# Substitutions in a nanobody against a Bacteroidota four helix bundle protein

The surface covered by this nanobody lay on a four helix bundle protein from Bacteroidota, where a helical stretch near the start of the chain met the last helix and neighbouring loops.

Target sequence: MAKVERFEDLKIYQQAISIAIDIYKMFAEGNVKIDYGTRDQMQRAAMSISNNIAEGFEYDNNADFIRFLKYAKGSAGELRNQLYVLKELKMIDDAYYQNKYDELIQLSRQLAAFSKYLKNRQPNNN

Starting nanobody sequence: QVQLVETGGGLVQPGGSLRLSCTASGFTFSIFFSTWYRQAPGKQRELVAVIMFQTNYINYTDSVRGRFTISRDNTKNMVYLQMNSLKPEDTAVYYCNVDMGDSWGQGTQVTVSS

Modelled complex:
């Protein structure tokens, strides 16, 4: 049975990358017209999810990884909030918003679940 | 809303085998990973095995490694624990869990006794 040897093999990382690409495409396709500061903040929040997963993994210990998974979850929440604002401003349609909302909720849930797994493995489960 | 049902427990002699099943329902999210736990009387619940659904990551606690095999049915949201070479120390109530959630089933009793 294979061990996870690199962060690219984690589903949570792959989802974070997919979400980030979608956010960049959303702005690049010209369908959302909003100030640069908001665009920049959203693109940074989207990238921070995967960046934090990758950085936490590379510290090669559970305590650091758990901490960075928490940061990734925070960035997922930040992006979800920003998407809600765009939906309320009618800059994205409800179907797109709901799709990203569901993806971000699922990712946030998985980040929390993985953090709990790592924490339980650390003290009593070797 | 998550509902977990464990089945397949029973009484066996040392060296025997049992296959536990876990059915998960009542949710719309995709499972990231599943776990089996066990709890003997007077002891804390302990992690036994984990399987991630999208990778080949499987892990076991040391006391069952080589004797237990966790597996899943991709089409049915079912997870299994094949338990071979059972020992009296494996006597416990066995619980499954999805994604380290707060929902628990009734568990299934495994008793290994001569």

On the target, this surface mixed nonpolar and aromatic residues (Ile12, Ala113, Phe114, Tyr117) with positively charged ones (Lys11, Arg109, Lys116). Numbering ran sequentially along each chain, without an antibody scheme. All structures, and all effects on binding, were computed rather than measured.

Each variant made one substitution in the parent, meaning the best design up to that point. The first parent was the starting nanobody, which could not be placed reliably on the target. CDR1, CDR2 and CDR3 denote its three variable loops.

(1) Threonine in place of Ile58, in CDR2, appeared detrimental to predicted binding, and the parent was kept. The side chain became smaller and more polar, but neither design had a dependable position on the target, so contacts could not explain the result.

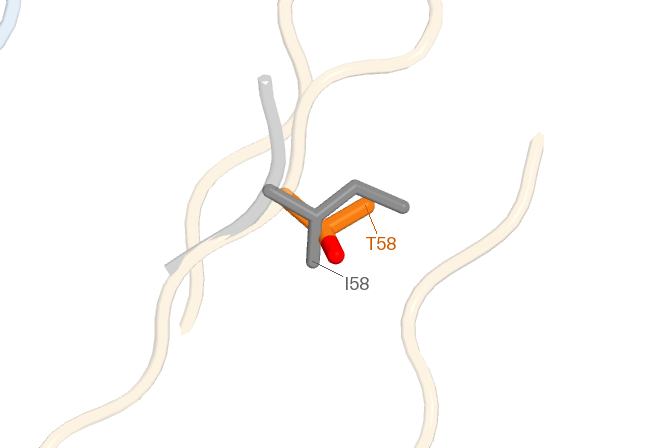
Threonine (orange) in place of Ile58 (gray), with the old binder laid onto the new pose and no target residue (blue elsewhere) near enough to draw. These views use one predicted model apiece and draw its polar contacts as dashes; a bond that most other predictions lack is treated as absent in the text.

(2) With isoleucine in place of Phe33, in CDR1, predicted affinity went up. The previously unplaced nanobody now settled on the target, its Ile33 resting against target Ala113 and Phe114. A compact, branched hydrocarbon probably fitted this nonpolar patch better than a broad ring. This variant became the parent.

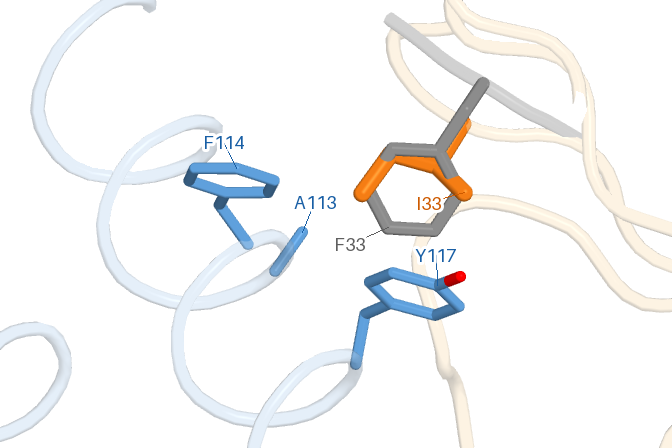
Isoleucine in place of Phe33, with target Ala113, Phe114 and Tyr117.

(3) With glycine in place of Ile33, interaction with the target was predicted to be strongly disfavoured. The side chain that had met target Ala113 and Phe114 was gone, and the placement became uncertain again. Taken with the phenylalanine result, this suggested a need for nonpolar bulk of intermediate size. Ile33 stayed.

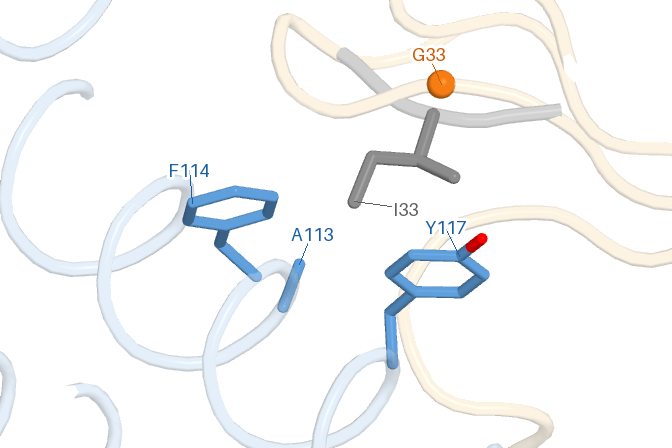
Glycine in place of Ile33, laid onto the parent's pose, with target Ala113, Phe114 and Tyr117.

(4) Aspartate in place of Met100, in CDR3, appeared highly detrimental to modelled binding. Methionine had lain against target Lys116, Tyr117 and Asn120, with a backbone hydrogen bond to Lys116, whereas the variant had no reliable placement. Despite the nearby lysine, a short, charged group probably could not replace that packing, and Met100 was retained.

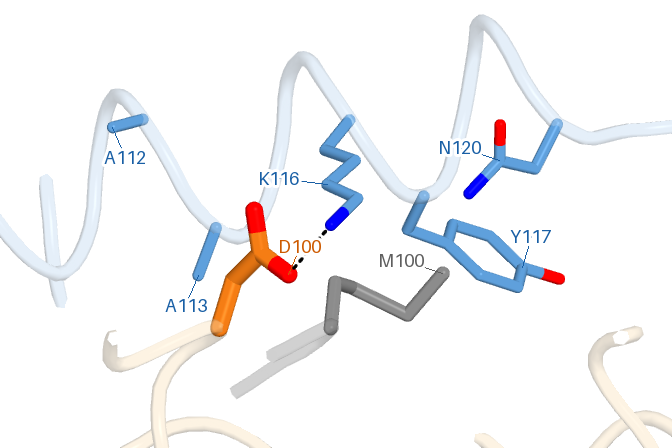
Aspartate in place of Met100, with target Ala113, Lys116, Tyr117 and Asn120.

(5) Valine in place of Ile58 left predicted affinity about level. Isoleucine had grazed target Met1 and Ala2, and valine grazed only Met1. Losing a methyl group at the rim of the interface seemed to matter little while the side chain stayed nonpolar. The parent was unchanged.

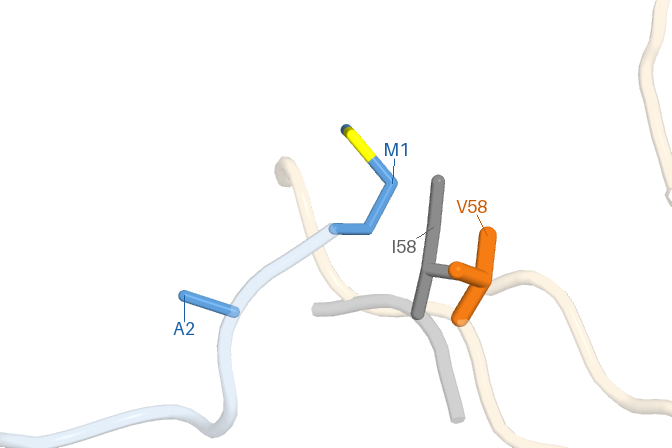
Valine in place of Ile58, with target Met1 and Ala2.

(6) With proline in place of Gly101, in CDR3, binding was expected to be strongly disfavoured. Glycine had only brushed target Lys116, yet the variant could not be positioned with confidence. Proline's ring restricts the backbone, so it may have prevented a loop shape that glycine allowed. Gly101 was kept.

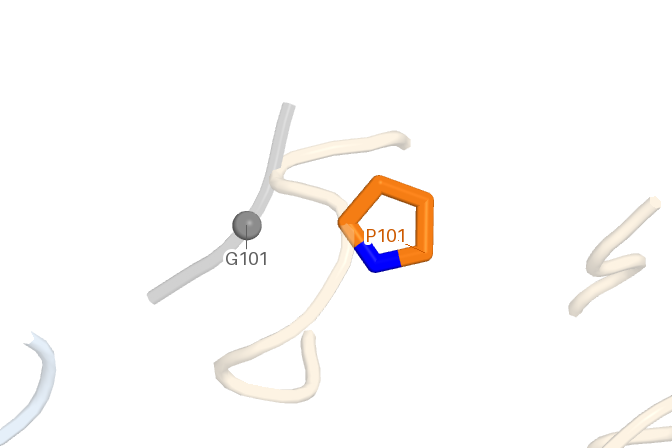
Proline in place of Gly101, laid onto the parent's pose, with no target residue near enough to draw.

(7) Glutamine in place of Asp102, also in CDR3, appeared very damaging to predicted binding. Aspartate had formed a salt bridge, a pairing of opposite charges, with target Lys116. The neutral amide could not supply that charge, which may have contributed to the variant's uncertain placement. The parent stood.

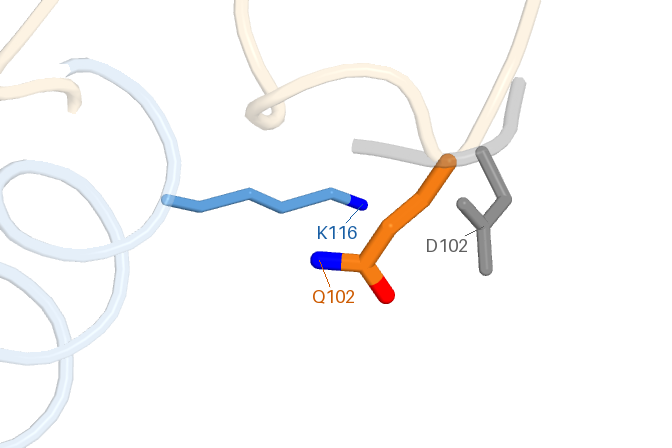
Glutamine in place of Asp102, laid onto the parent's pose, with target Lys116.

(8) With valine in place of Asp102, computed affinity fell sharply. Valine likewise offered no charge to target Lys116, and no dependable complex emerged. Since polar and nonpolar replacements both fared badly, aspartate's charge or its influence on loop shape probably mattered in this parent, which kept it.

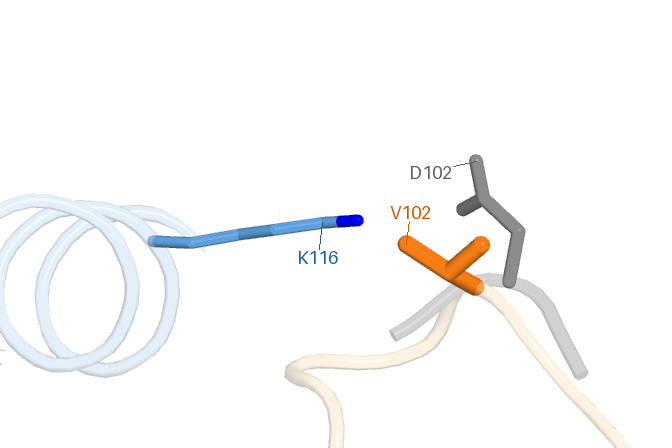
Valine in place of Asp102, laid onto the parent's pose, with target Lys116.

(9) With isoleucine in place of Thr55, in CDR2, the modelled interaction was disfavoured. Threonine had rested against target Lys11, while the variant's position was unresolved. A larger, wholly nonpolar side chain may have suited this charged edge less well than a small polar one. The substitution was dropped.

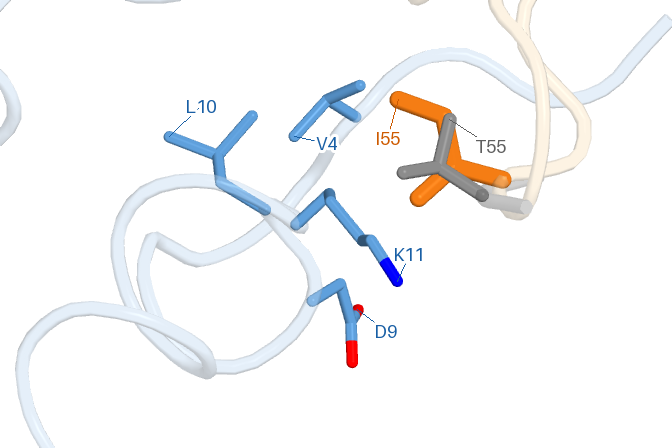
Isoleucine in place of Thr55, with target Val4, Asp9, Leu10 and Lys11.

(10) Aspartate in place of Phe53, in CDR2, appeared beneficial to predicted binding. Both side chains made only glancing contact with target Lys11, so direct contacts did not explain the gain. A negative charge plausibly suited the lysine's surroundings better than an oily ring. Asp53 was carried forward alongside Ile33.

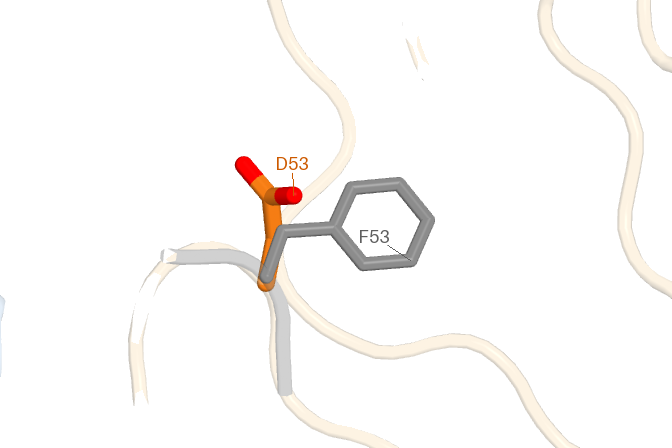
Aspartate in place of Phe53, with no target residue near enough to draw.

(11) Phenylalanine in place of Met100 sent predicted affinity far down. Methionine had packed against target Lys116 and Tyr117 and kept its backbone hydrogen bond to Lys116, but the variant lacked a trustworthy placement. With aspartate also poorly tolerated, the position seemed to need a flexible as well as nonpolar side chain. Met100 remained.

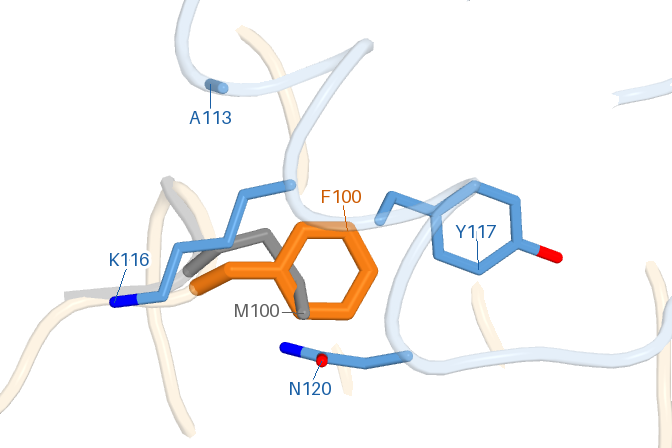
Phenylalanine in place of Met100, laid onto the parent's pose, with target Ala113, Lys116, Tyr117 and Asn120.

(12) With tryptophan in place of Phe32, in CDR1, interaction was predicted to be disfavoured. Tryptophan kept phenylalanine's contacts with target Ile12, Gln110 and Phe114 and added Lys11, while binder Leu47 reached target Tyr117. These additions did not explain the decline, although the larger ring may have fitted awkwardly. Phe32 was kept.

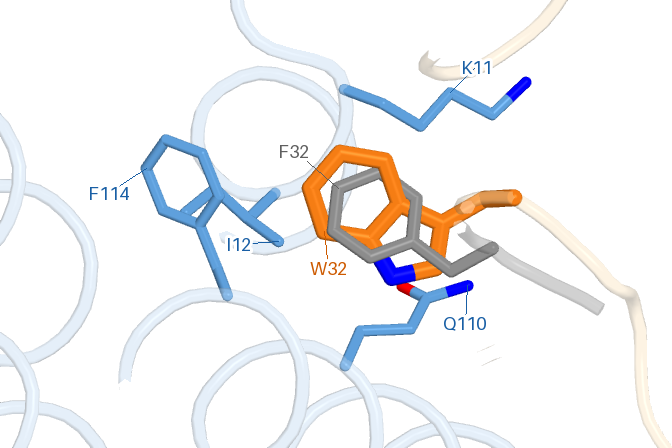
Tryptophan in place of Phe32, with target Lys11, Ile12, Gln110 and Phe114.

(13) Arginine in place of Asp53 appeared severely detrimental to computed binding. Aspartate had lightly touched target Lys11, and the variant could not be placed securely. The order at this position, negative ahead of neutral and well ahead of positive, was consistent with attraction to or repulsion from that lysine. Asp53 stayed.

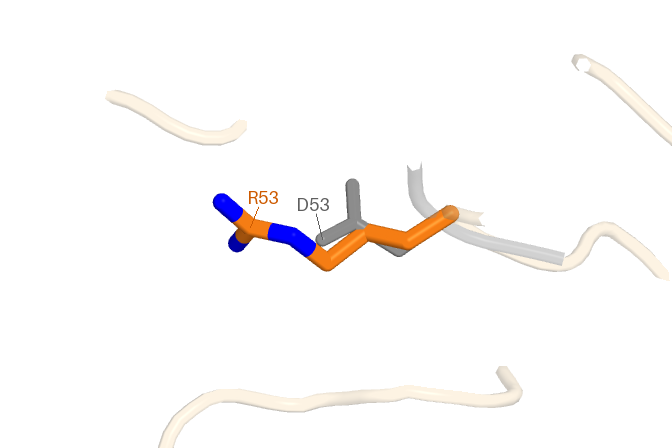
Arginine in place of Asp53, with no target residue near enough to draw.

(14) With tryptophan in place of Val50, in CDR2, predicted affinity dropped steeply. Valine had sat against target Tyr117, whereas the variant found no convincing position. The double ring was probably too large for the space beside the tyrosine, and the parent was retained.

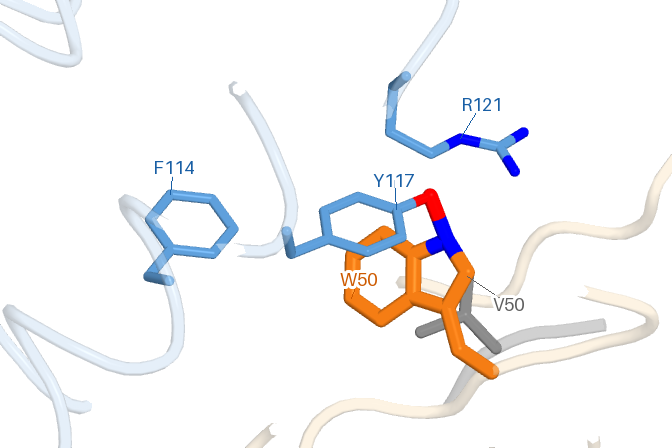
Tryptophan in place of Val50, with target Phe114, Tyr117 and Arg121.

(15) With phenylalanine in place of Val50, the modelled interaction was strongly disfavoured. The ring kept contact with target Tyr117 and reached Phe114, and binder Leu47 also met Tyr117. However, binder Phe32 lost target Phe114, and binder Met52 lost target Tyr117. Bulk here seemed to displace useful neighbours, and Val50 stayed.

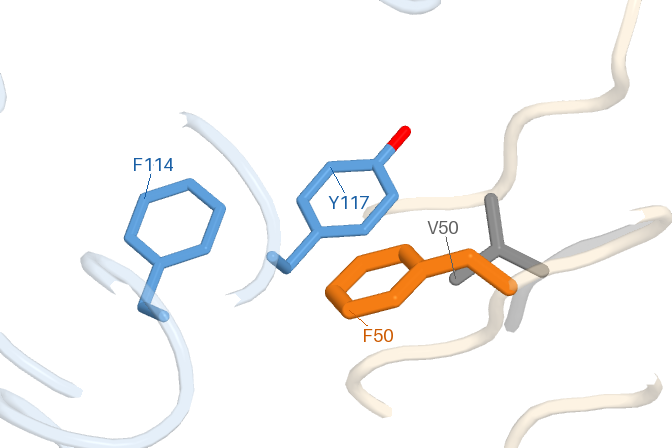
Phenylalanine in place of Val50, with target Phe114 and Tyr117.

(16) Aspartate in place of Gln54, in CDR2, appeared largely inconsequential for predicted binding. A faint contact with target Lys11 became a salt bridge, but binder Ile33 lost its packing against target Phe114, and binder Asp102 its bridge to target Lys116. The gain and losses may have cancelled, and the parent kept Gln54.

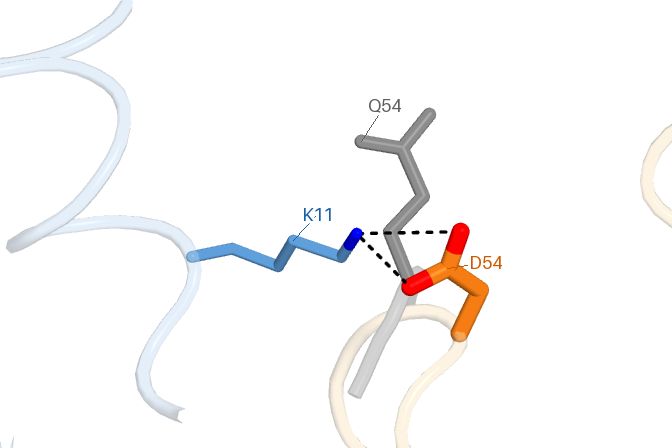
Aspartate in place of Gln54, with target Lys11.

(17) Threonine in place of Tyr57, in CDR2, raised predicted affinity. Tyrosine had packed against target Val4 and Tyr117 and hydrogen-bonded to the latter, whereas threonine merely skimmed Ala2 and Val4. Meanwhile, binder Gln54 gained packing against target Leu10 and a hydrogen bond to the Lys11 backbone, and binder Met100 reached target Asn120. Target Lys116 lost both its hydrogen bond from the Met100 backbone and its salt bridge with binder Asp102. The smaller residue perhaps let the nanobody settle more favourably overall, and this variant became the parent.

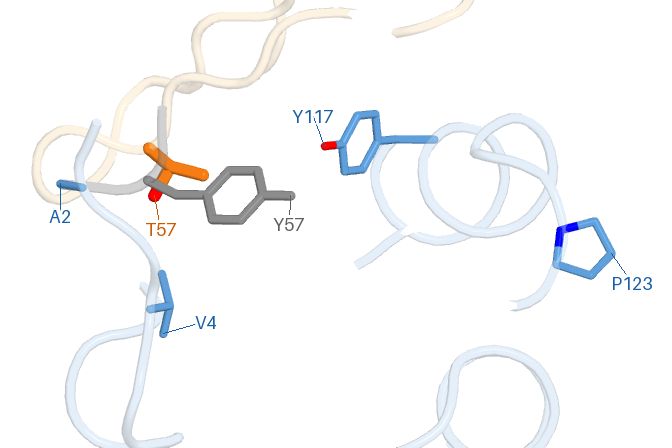
Threonine in place of Tyr57, with target Ala2, Val4, Tyr117 and Pro123.

(18) With asparagine in place of Thr55, interaction with the target was predicted to be favoured. Threonine had by now only grazed target Ala2 and Asp9, and asparagine grazed Asp9 alone. These contacts left the gain unexplained, though a preference for polarity would also fit the isoleucine result. Asn55 was carried forward.

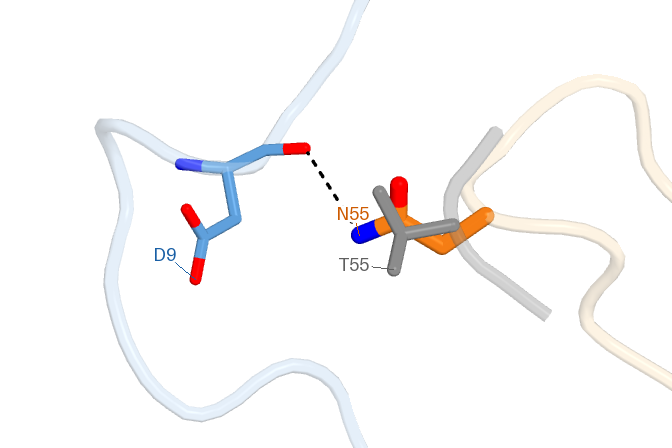
Asparagine in place of Thr55, with target Asp9.

(19) Histidine in place of Phe32 appeared highly detrimental to predicted binding. It kept contact with target Gln110 but lost Ile12 and Phe114, and binder Ile33 also lost Phe114. Binder Gln54 gained packing against target Ile12 and a hydrogen bond to its backbone, apparently without compensating. Histidine was probably too small and polar where tryptophan had been too large. Phe32 remained.

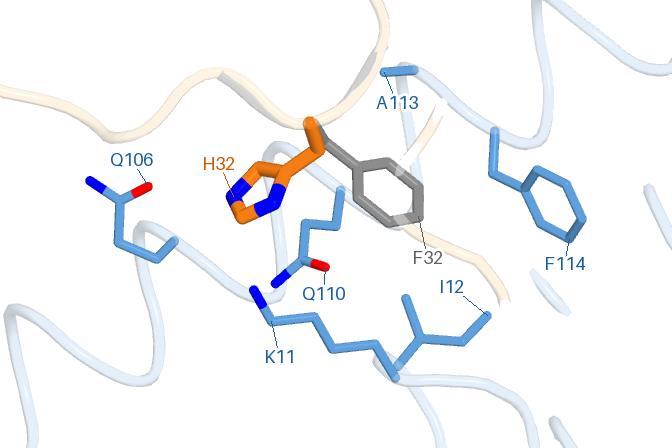
Histidine in place of Phe32, with target residues including Ile12, Gln110 and Phe114.

The best design overall was variant 18, with isoleucine in place of Phe33, aspartate in place of Phe53, asparagine in place of Thr55 and threonine in place of Tyr57. Its predicted binding was far better than the starting nanobody's, although its interface was modelled with only moderate confidence.

Final nanobody sequence: QVQLVETGGGLVQPGGSLRLSCTASGFTFSIFISTWYRQAPGKQRELVAVIMDQNNTINYTDSVRGRFTISRDNTKNMVYLQMNSLKPEDTAVYYCNVDMGDSWGQGTQVTVSS

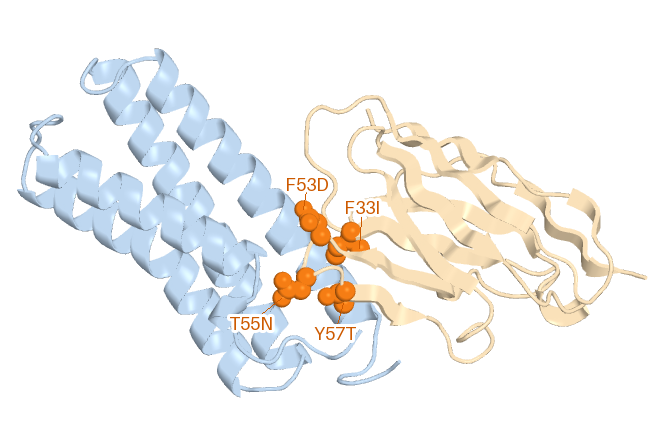
The whole final complex, with the target pale blue, the binder pale orange and the side chains that differ from the start as orange spheres.

The predictions favoured a closely fitted nonpolar centre. Binder Phe32 covered target Ile12, Gln110 and Phe114, binder Ile33 met Ala113 and Phe114, and binder Val50 and Met52 lay against Tyr117. The flexible binder Met100 spanned target Lys116, Tyr117 and Asn120.

Around that centre, they favoured polar or acidic side chains. In the final model, binder Asp53 formed a salt bridge with target Lys11, binder Gln54 bonded to that lysine's backbone, and the small Asn55 and Thr57 sat at the rim. Binder Phe29 and Asp99 engaged target Arg109, binder Ser30 met Gln106, and binder Asn59 and Arg65 met Asn126, but these positions, like Met52, were never varied.

The predictions argued against aromatic rings at binder positions 33, 50 and 100, glycine at 33, tryptophan or histidine at 32, positive charge at 53, isoleucine at 55, threonine at 58, aspartate at 100 and proline at 101. They also favoured keeping Asp102, although its salt bridge did not persist. Overall, they favoured side chains matched in size and polarity to their patch of the target over those that simply added contacts.